The target is a polyhydroxyalkanoic acid system protein from Ferrimonas, or possibly one domain of it: MASIYIERLHQLEPQQLQTMVRDVAENLEQEYQLRFKFDGDDIQFRRSGARGELRALSDKVIISMELSMLFRPLAGSIHRAIEQRLDQLLD

Starting nanobody, numbered sequentially along the chain: QLQLVESGGGLVQAGGSMRLSCAASGSVSQYAVGWHRQAPGKQRELVAAIFDRSTGYDDSVKGRFTISRDNTKNTVYLQMNSLKVEDTAVYYCARLDDYSDDKLYWGQGTQVTVSS

The predicted pose of the binder on its target:
């Protein structure tokens, strides 16, 4: 069961989607030290205490993360940060 | 190797307040830092954590405890208000590195005893 699960609909073209998901990943790396790499169109996130993925689908993005150790109680803050960034980029 | 030393524990009556300190031997700003506690015969449980500007709390202490950090003193604090007898425990601070092997580095602990 994921500590964080976020789903957002979008109507972006493939290149716009790629730009948006990179922006999200870079923001998370800056704020939470979540290293990322692309796996095709999707993104894998890793650091001690947190692991996750962003799935970039044609009509939606799905972000899910498992938090452990000291990151578990931070789930609310991280969830809000991701939602705020997605809302900015999809608006 | 960053050392952590807890202080500030002691005896306090229920309803009282106490502040614990976790002093680091160097900069602590780049780590997630947390307070855990262990009552006799119980497992050690995470109480509060801080990373950068984000904080989080176990439900049992939410609204009563506040974690904070003073980077100029390399110290993380736990302000404990409205203390209850069930808060009695040894309190430990710990840090989590970005690229460690998912391991916590612990201080030696400080005893908090809440009497009725």
């Amino acid at each position: 069961m994921a500590s964080i699960y976020i789903e957002r609909l979008h109507q972006l073209e493939p290149q716009q989607l790629q730009t948006m998901v990179r922006d999200v990943a870079e923001n998370l790396e800056q704020e939470y030290q979540l290293r990322f790499k692309f796996d095709g169109d999707d993104i894998q996130f890793r650091r001690s205490g947190a692991r996750g993925e962003l799935r970039a689908l044609s009509d939606k993005v799905i972000i899910s993360m498992e938090l452990s150790m000291l990151f578990r109680p931070l789930a609310g803050s991280i969830h809000r940060a991701i939602e705020q960034r997605l809302d900015q980029l999809l608006d | 190797q960053l050392q952590l030393v807890e202080s500030g524990g002691g005896l306090v009556q229920a309803g009282g307040s106490m502040r614990l300190s976790c002093a680091a031997s160097g900069s602590v700003s780049q780590y997630a830092v947390g307070w855990h506690r262990q009552a006799p015969g119980k497992q050690r449980e995470l109480v509060a954590a801080i990373f950068d500007r984000s904080t989080g709390y176990d439900d049992s202490v939410k609204g009563r405890f506040t974690i904070s950090r003073d980077n100029t003193k390399n110290t993380v604090y736990l302000q404990m208000n409205s203390l209850k007898v069930e808060d009695t425990a040894v309190y430990y601070c710990a840090r989590l590195d970005d690229y460690s092997d998912d391991k916590l580095y612990w201080g030696q602990g400080t005893q908090v005893t809440v009497s009725s």

Every structure and binding effect described here is computed, not measured.

## Variant 1: D97M+D98Q

Problem: In the binder's CDR3, Asp97 and Asp98 make backbone hydrogen bonds to target Arg47 and Ser48 respectively, and Asp98 also touches target Gln33. Does D97M+D98Q strengthen the binder's hold?

Solution: No, predicted binding gets much weaker, and the binder cannot be placed reliably. Losing two negative charges beside an arginine-rich surface may be responsible.

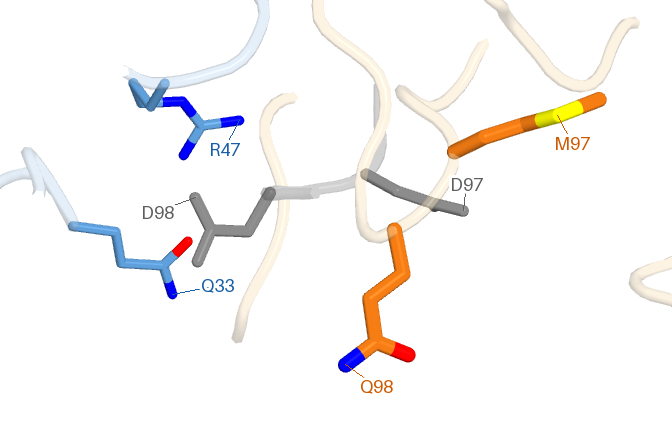
D97M+D98Q laid onto the earlier pose, with old side chains in gray, new ones in orange, and target Gln33 and Arg47 in blue. Throughout, dashed lines are the polar contacts of just the one model drawn; the description keeps to bonds found in a majority of the models.

## Variant 2: V33L+S54F

Problem: Binder Val33, in CDR1, grazes target Leu70, while Ser54, in CDR2, hydrogen-bonds to target Tyr32. Which way does V33L+S54F move binding?

Solution: Upward: predicted binding improves, and both replacements carry forward. Leu33 remains peripheral, but Phe54 settles against target Tyr32, Leu74, Ser77, Ile78 and Ala81. Covering this largely hydrophobic helical patch plausibly outweighs a lost salt bridge between binder Asp102 and target Arg51, though neither replacement is tested alone.

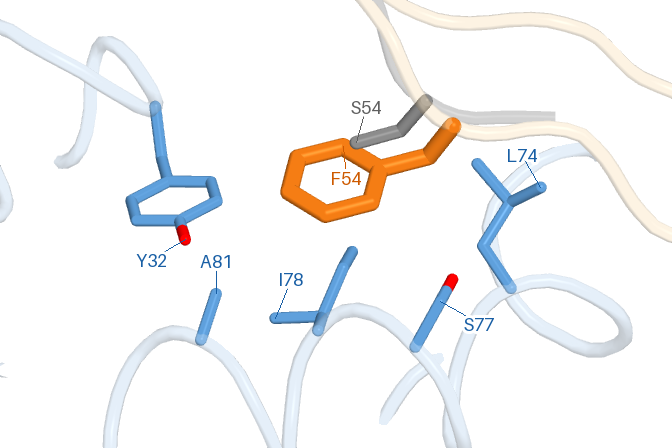
S54F beside target Tyr32, Leu74, Ser77, Ile78 and Ala81.

## Variant 3: S100D

Problem: Binder Ser100, in CDR3, makes a backbone hydrogen bond to target Ser48. Is S100D predicted to improve on the best design so far?

Solution: Yes, it is an improvement, and it stays. Asp100 forms salt bridges with target Arg46 and Arg51, binder Asp102 regains its bridge, and binder Tyr99 gains backbone bonds to target Ser48. An acid seems well matched to these positively charged strands.

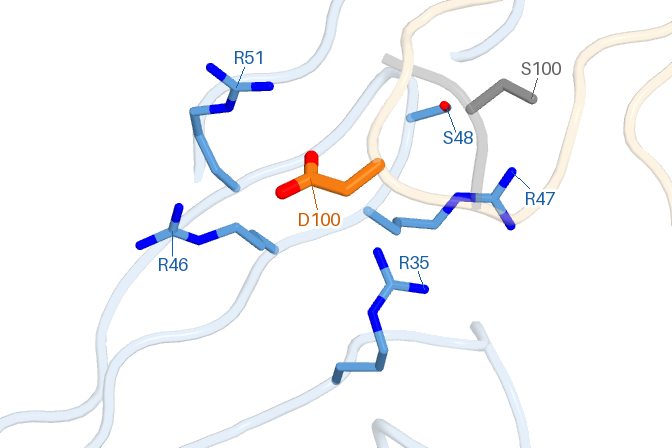
S100D near target Arg46, Ser48 and Arg51, with the old binder laid onto the new pose.

## Variant 4: R53K+Y99N

Problem: Binder Arg53 forms a salt bridge with target Glu31, and binder Tyr99 holds target Ser48 through its backbone. Does R53K+Y99N strengthen binding?

Solution: No, predicted binding stays roughly where it was, so neither is kept. Lys53 finds no lasting partner, while Asn99 adds hydrogen bonds to target Arg35 and Ser48. A loss and a gain may cancel.

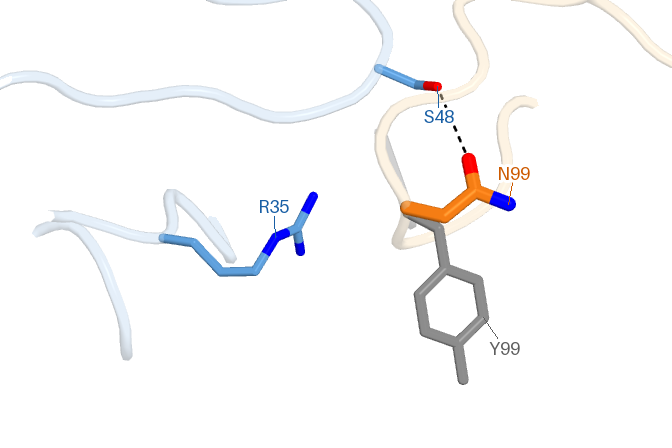
Y99N beside target Arg35 and Ser48.

## Variant 5: F51V

Problem: Binder Phe51, in CDR2, rests against target Tyr32 and Phe71. In which direction does F51V shift binding?

Solution: Downward: predicted binding deteriorates sharply, with no dependable pose. Valine is probably too short to reach both aromatic partners.

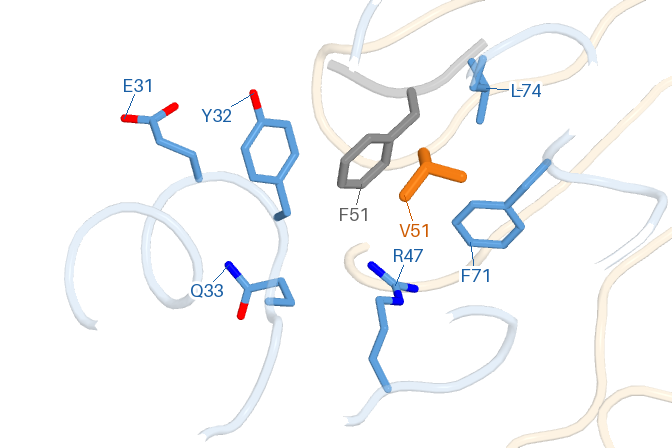
F51V near target Tyr32, Gln33 and Phe71.

## Variant 6: F51I+R95K

Problem: Binder Phe51 meets those same target rings, while binder Arg95 only brushes target Leu70. Is F51I+R95K predicted to be an improvement?

Solution: No, it is a large step backward, and no convincing complex emerges. Losing the ring could suffice, given the valine result, but Lys95 may contribute.

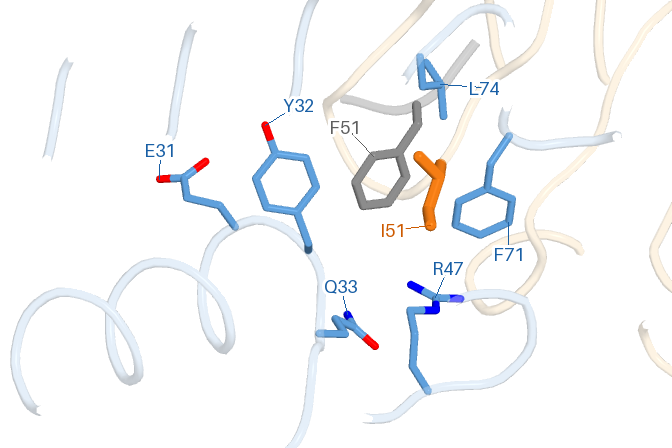
F51I near target Tyr32, Gln33 and Phe71.

## Variant 7: L96Q

Problem: Binder Leu96, in CDR3, nestles among target loop residues Ser48, Met69, Leu70 and Phe71. Does L96Q tighten the binder's grip?

Solution: No, modelled binding gets weaker. Gln96 keeps those neighbours and even hydrogen-bonds to target Ser48 and the Leu70 backbone. These bonds probably fail to repay the cost of stripping water from an amide in a greasy spot.

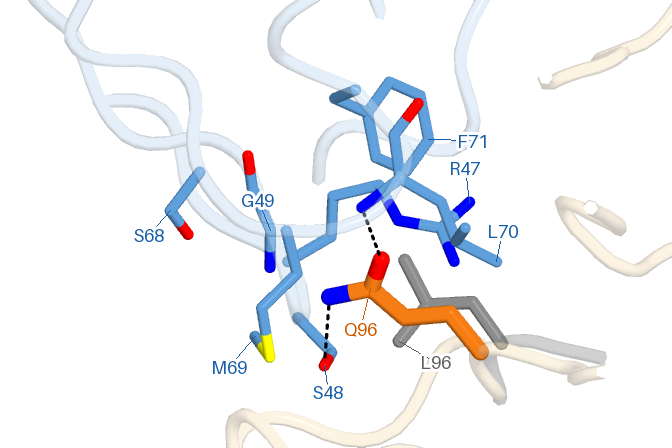
L96Q among target Ser48, Met69, Leu70 and Phe71.

## Variant 8: F54M

Problem: Binder Phe54 covers target Tyr32, Ser77, Ile78 and Ala81. Which way does binding go with F54M?

Solution: Downward: predicted binding deteriorates greatly. Met54 no longer reaches target Ala81, and losses elsewhere include binder Arg53's bridge to target Glu31. A flexible chain may fill this patch less well than a rigid ring.

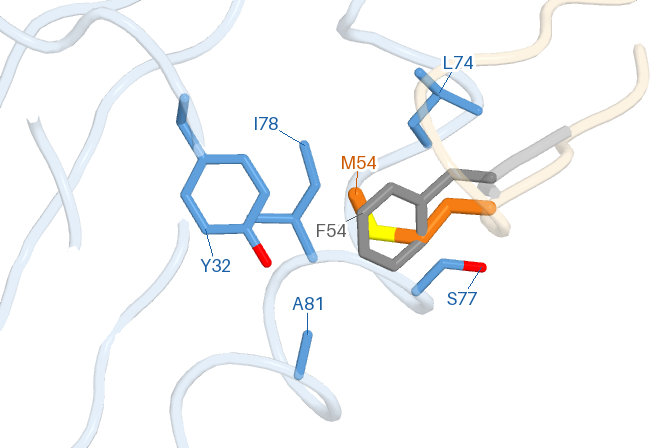
F54M beside target Tyr32, Ser77, Ile78 and Ala81.

## Variant 9: D101L

Problem: Binder Asp101 hydrogen-bonds to target Ser48 through both backbone and side chain. Is D101L predicted to beat the best design so far?

Solution: No, it falls far behind, and its placement is uncertain. Leucine cannot make the side-chain bond and probably suits the nearby target arginines poorly.

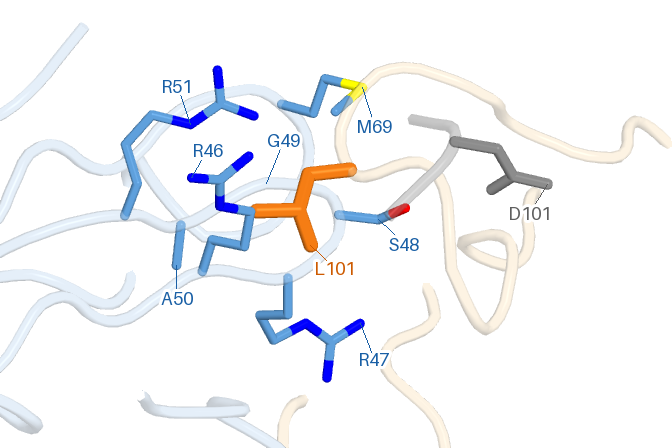
D101L laid onto the earlier pose, near target Arg46, Ser48 and Arg51.

## Variant 10: F54Y

Problem: Binder Phe54 lies against target Tyr32 and the helix carrying Ile78. Does adding a hydroxyl, through F54Y, strengthen binding?

Solution: No, predicted binding gets much weaker. Tyr54 still covers the patch and adds a hydrogen bond to target Tyr32, while binder Asp98 leaves target Gln33. The contacts do not explain so large a drop, although burying the hydroxyl might be costly.

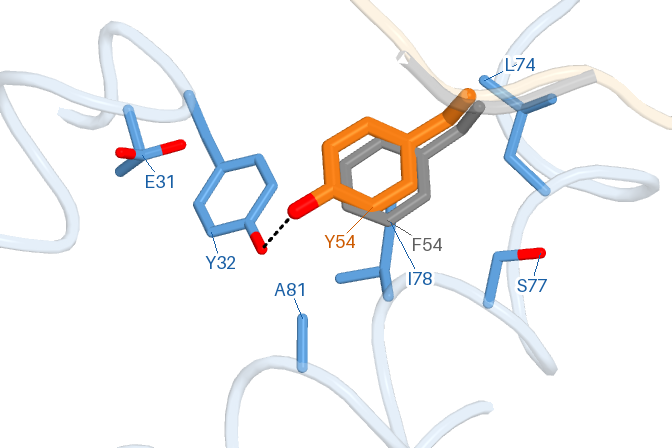
F54Y beside target Tyr32, Leu74, Ser77, Ile78 and Ala81.

## Variant 11: L96D

Problem: Binder Leu96 touches target Ser48 and the hydrophobic stretch from Met69 to Phe71. Where does L96D take binding?

Solution: Downward: computed binding deteriorates. Asp96 trades that packing for a salt bridge with target Arg47, and binder residues 97 to 99 each lose a contact. As with glutamine, polar bonding seems a poor substitute for hydrophobic fit.

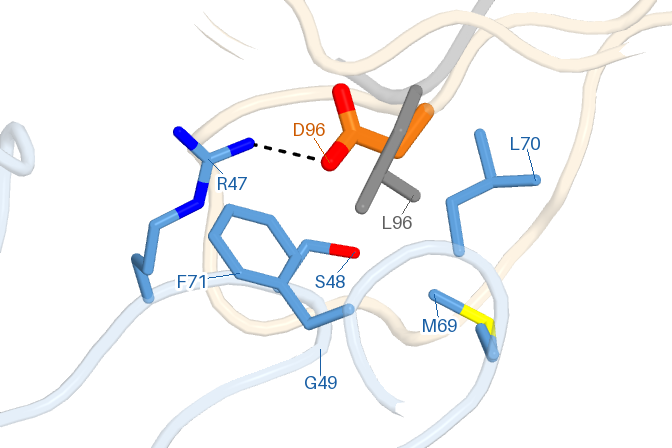
L96D near target Arg47, Met69, Leu70 and Phe71.

## Variant 12: F54V

Problem: The ring of binder Phe54 spans the patch between target Tyr32 and Ala81. Is F54V expected to be an improvement?

Solution: No, it is a major step backward, leaving no trustworthy pose. Together with methionine and tyrosine, valine suggests that this site favors a large, flat, fully nonpolar side chain.

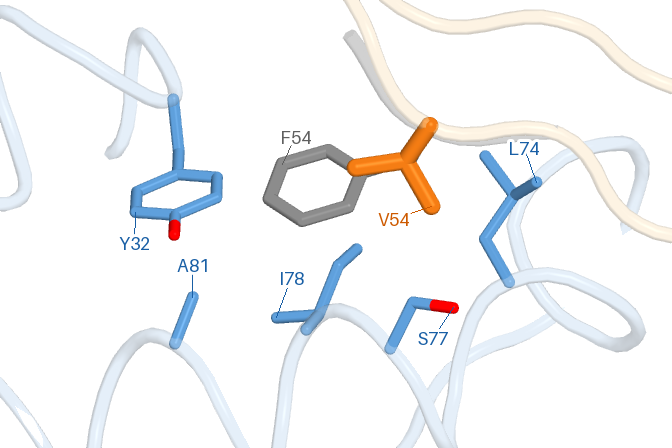
F54V laid onto the earlier pose, beside target Tyr32, Ile78 and Ala81.

## Variant 13: A94P

Problem: Binder Ala94, at the base of CDR3, has only marginal contact with target Leu70. Does A94P strengthen the binder's hold?

Solution: No, predicted binding is far weaker, and the binding geometry becomes unclear. Proline restricts the backbone and removes an amide hydrogen, so it may distort the strand that launches CDR3.

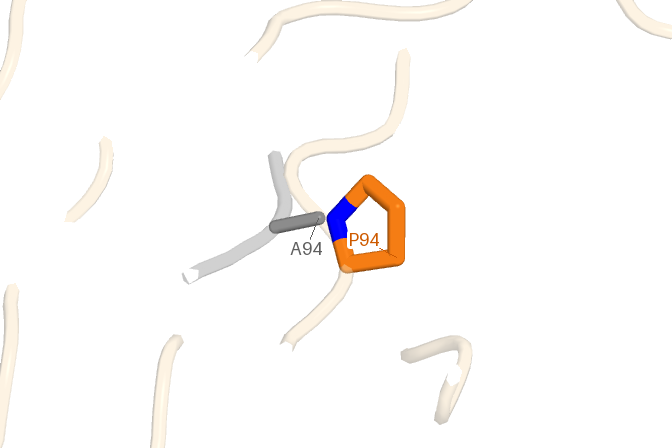
A94P, with no target residue close enough to be drawn.

## Variant 14: T55Y+D100I

Problem: Binder Thr55 skims target Pro73, Leu74 and Ser77, while binder Asp100 pairs with target Arg46 and Arg51. Which way does T55Y+D100I move binding?

Solution: Downward: predicted binding deteriorates. Tyr55 stays peripheral, and Ile100 offers only a backbone bond to target Ser48. The lost salt bridges are a plausible cause, although neighbouring binder aspartates form new ones and Tyr55 cannot be cleared.

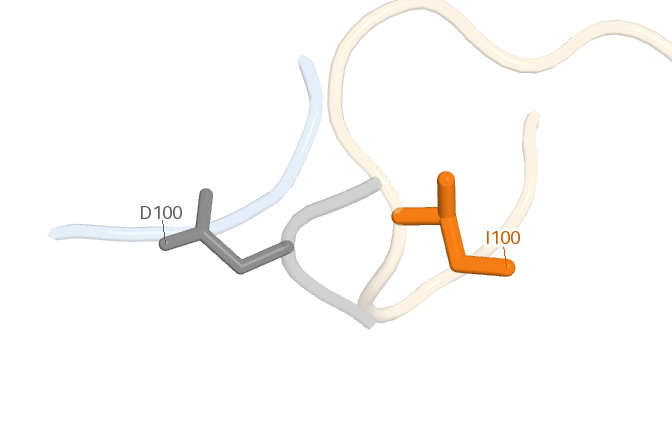
D100I, with the old binder laid onto the new pose and no target residue near enough to draw.

## Variant 15: F51L+A94V

Problem: Binder Phe51 contacts target Tyr32 and Phe71, and binder Ala94 hardly reaches target Leu70. Is F51L+A94V predicted to improve on the best design so far?

Solution: No, it is a long step backward. Leu51 touches target Phe71 and Leu74 but misses Tyr32, and binder Leu46 and Ala49 lose target Leu70. Either replacement could be disturbing the hydrophobic fit.

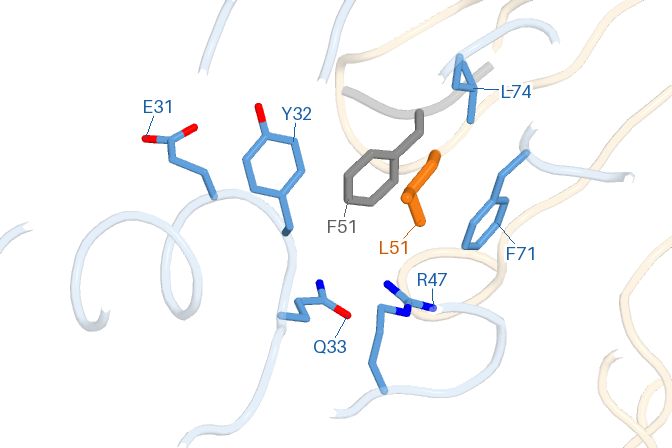
F51L near target Tyr32, Phe71 and Leu74.

## Variant 16: Y99D

Problem: Binder Tyr99 engages target Ser48 through its backbone alone. Does Y99D strengthen binding?

Solution: Yes, it strengthens predicted binding and carries forward. Asp99 adds a side-chain hydrogen bond to target Ser48 and a backbone bond to target Arg35, which now also forms a salt bridge with binder Asp98. Asn99 makes the same hydrogen bonds, so charge may be the advantage, though the accompanying R53K clouds that comparison.

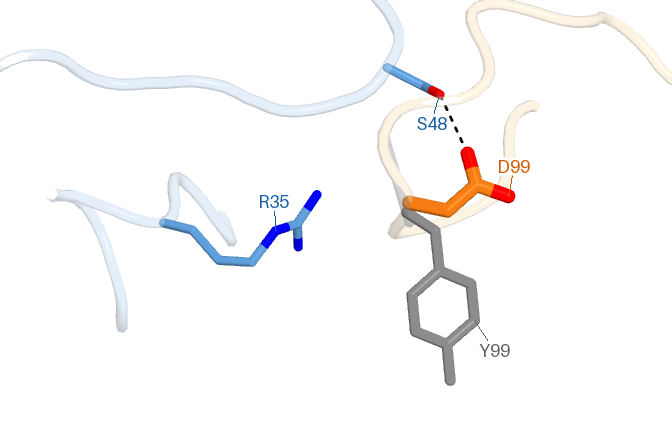
Y99D beside target Arg35 and Ser48.

## Variant 17: D98G+D99R

Problem: Binder Asp98 touches target Gln33 and pairs with Arg35, while binder Asp99 bonds to target Arg35 and Ser48. In which direction does D98G+D99R shift binding?

Solution: Downward: modelled binding deteriorates. Only backbone bonds remain at these positions, from Gly98 to target Arg35 and from Arg99 to target Ser48. Poorer charge matching and a floppier loop may both contribute.

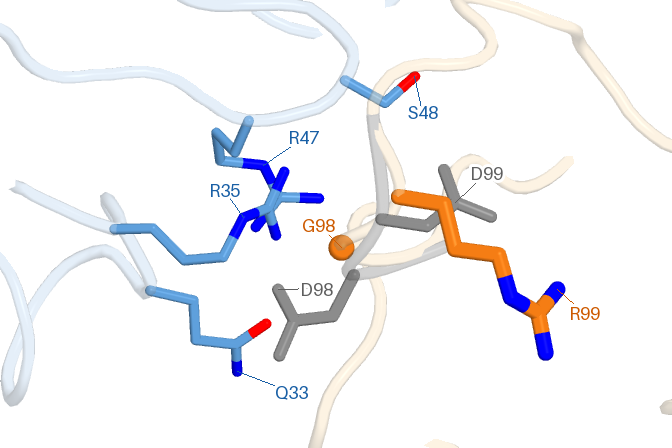
D98G+D99R near target Gln33, Arg35, Arg47 and Ser48.

## Variant 18: F51W

Problem: Binder Phe51 now sits against target Tyr32, Gln33 and Phe71. Is F51W predicted to be an improvement?

Solution: No, it is a large step backward. Trp51 reaches target Ile78 but leaves Gln33, and binder Asp98 loses its bridge to target Arg35. Since smaller side chains also fare badly, the site appears to select for phenylalanine's size and shape.

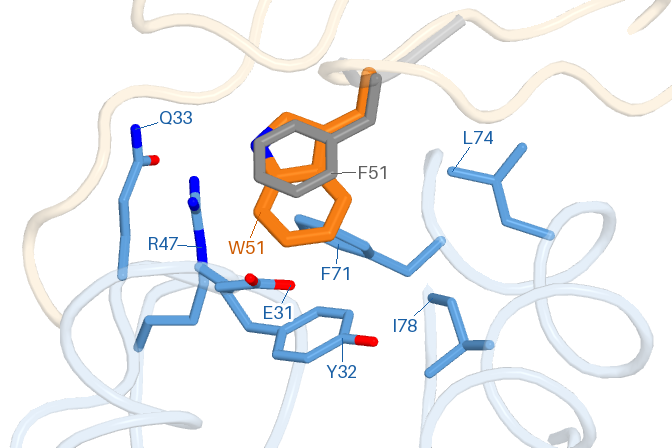
F51W near target Tyr32, Gln33, Phe71 and Ile78.

## What this target wants

The best design overall is variant 16, which combines V33L+S54F+Y99D+S100D. It has a confidently modelled interface and is predicted to bind far better than the start.

Its sequence: QLQLVESGGGLVQAGGSMRLSCAASGSVSQYALGWHRQAPGKQRELVAAIFDRFTGYDDSVKGRFTISRDNTKNTVYLQMNSLKVEDTAVYYCARLDDDDDDKLYWGQGTQVTVSS

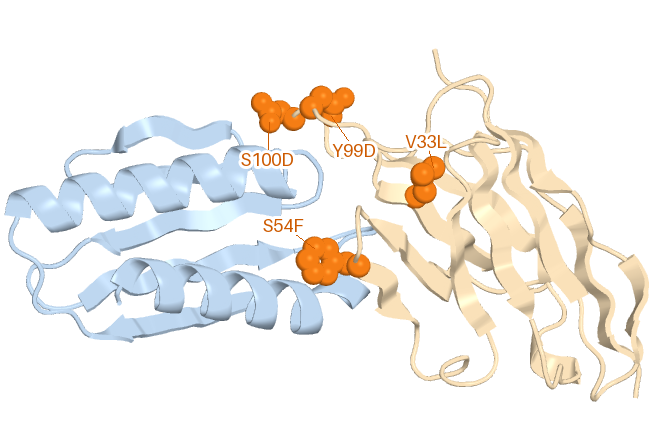
The final complex, with the target in pale blue, the binder in pale orange, and side chains that differ from the start as orange spheres.

The predictions favor a closely fitted hydrophobic face. Binder Phe51 meets target Tyr32 and Phe71, and binder Phe54 covers the helical patch around target Ile78. Leucine is preferred to polar alternatives at binder position 96, beside target Met69 and Phe71. Binder Ala32, Leu46, Ala49 and Leu104 surround target Leu70, though they are never varied.

They also favor an acidic CDR3. Binder Asp97 through Asp102 supply hydrogen bonds around target Ser48 and complement the nearby arginines, with salt bridges to target Arg35 and Arg51 in the final model.

The changes to avoid, on these predictions, are resizing either phenylalanine, adding a hydroxyl at binder position 54, putting proline at 94 and stripping acids from the loop. Extra hydrogen bonds are no guarantee of progress: the favored designs keep polar groups facing the target's charged surface and nonpolar ones on its hydrophobic patches.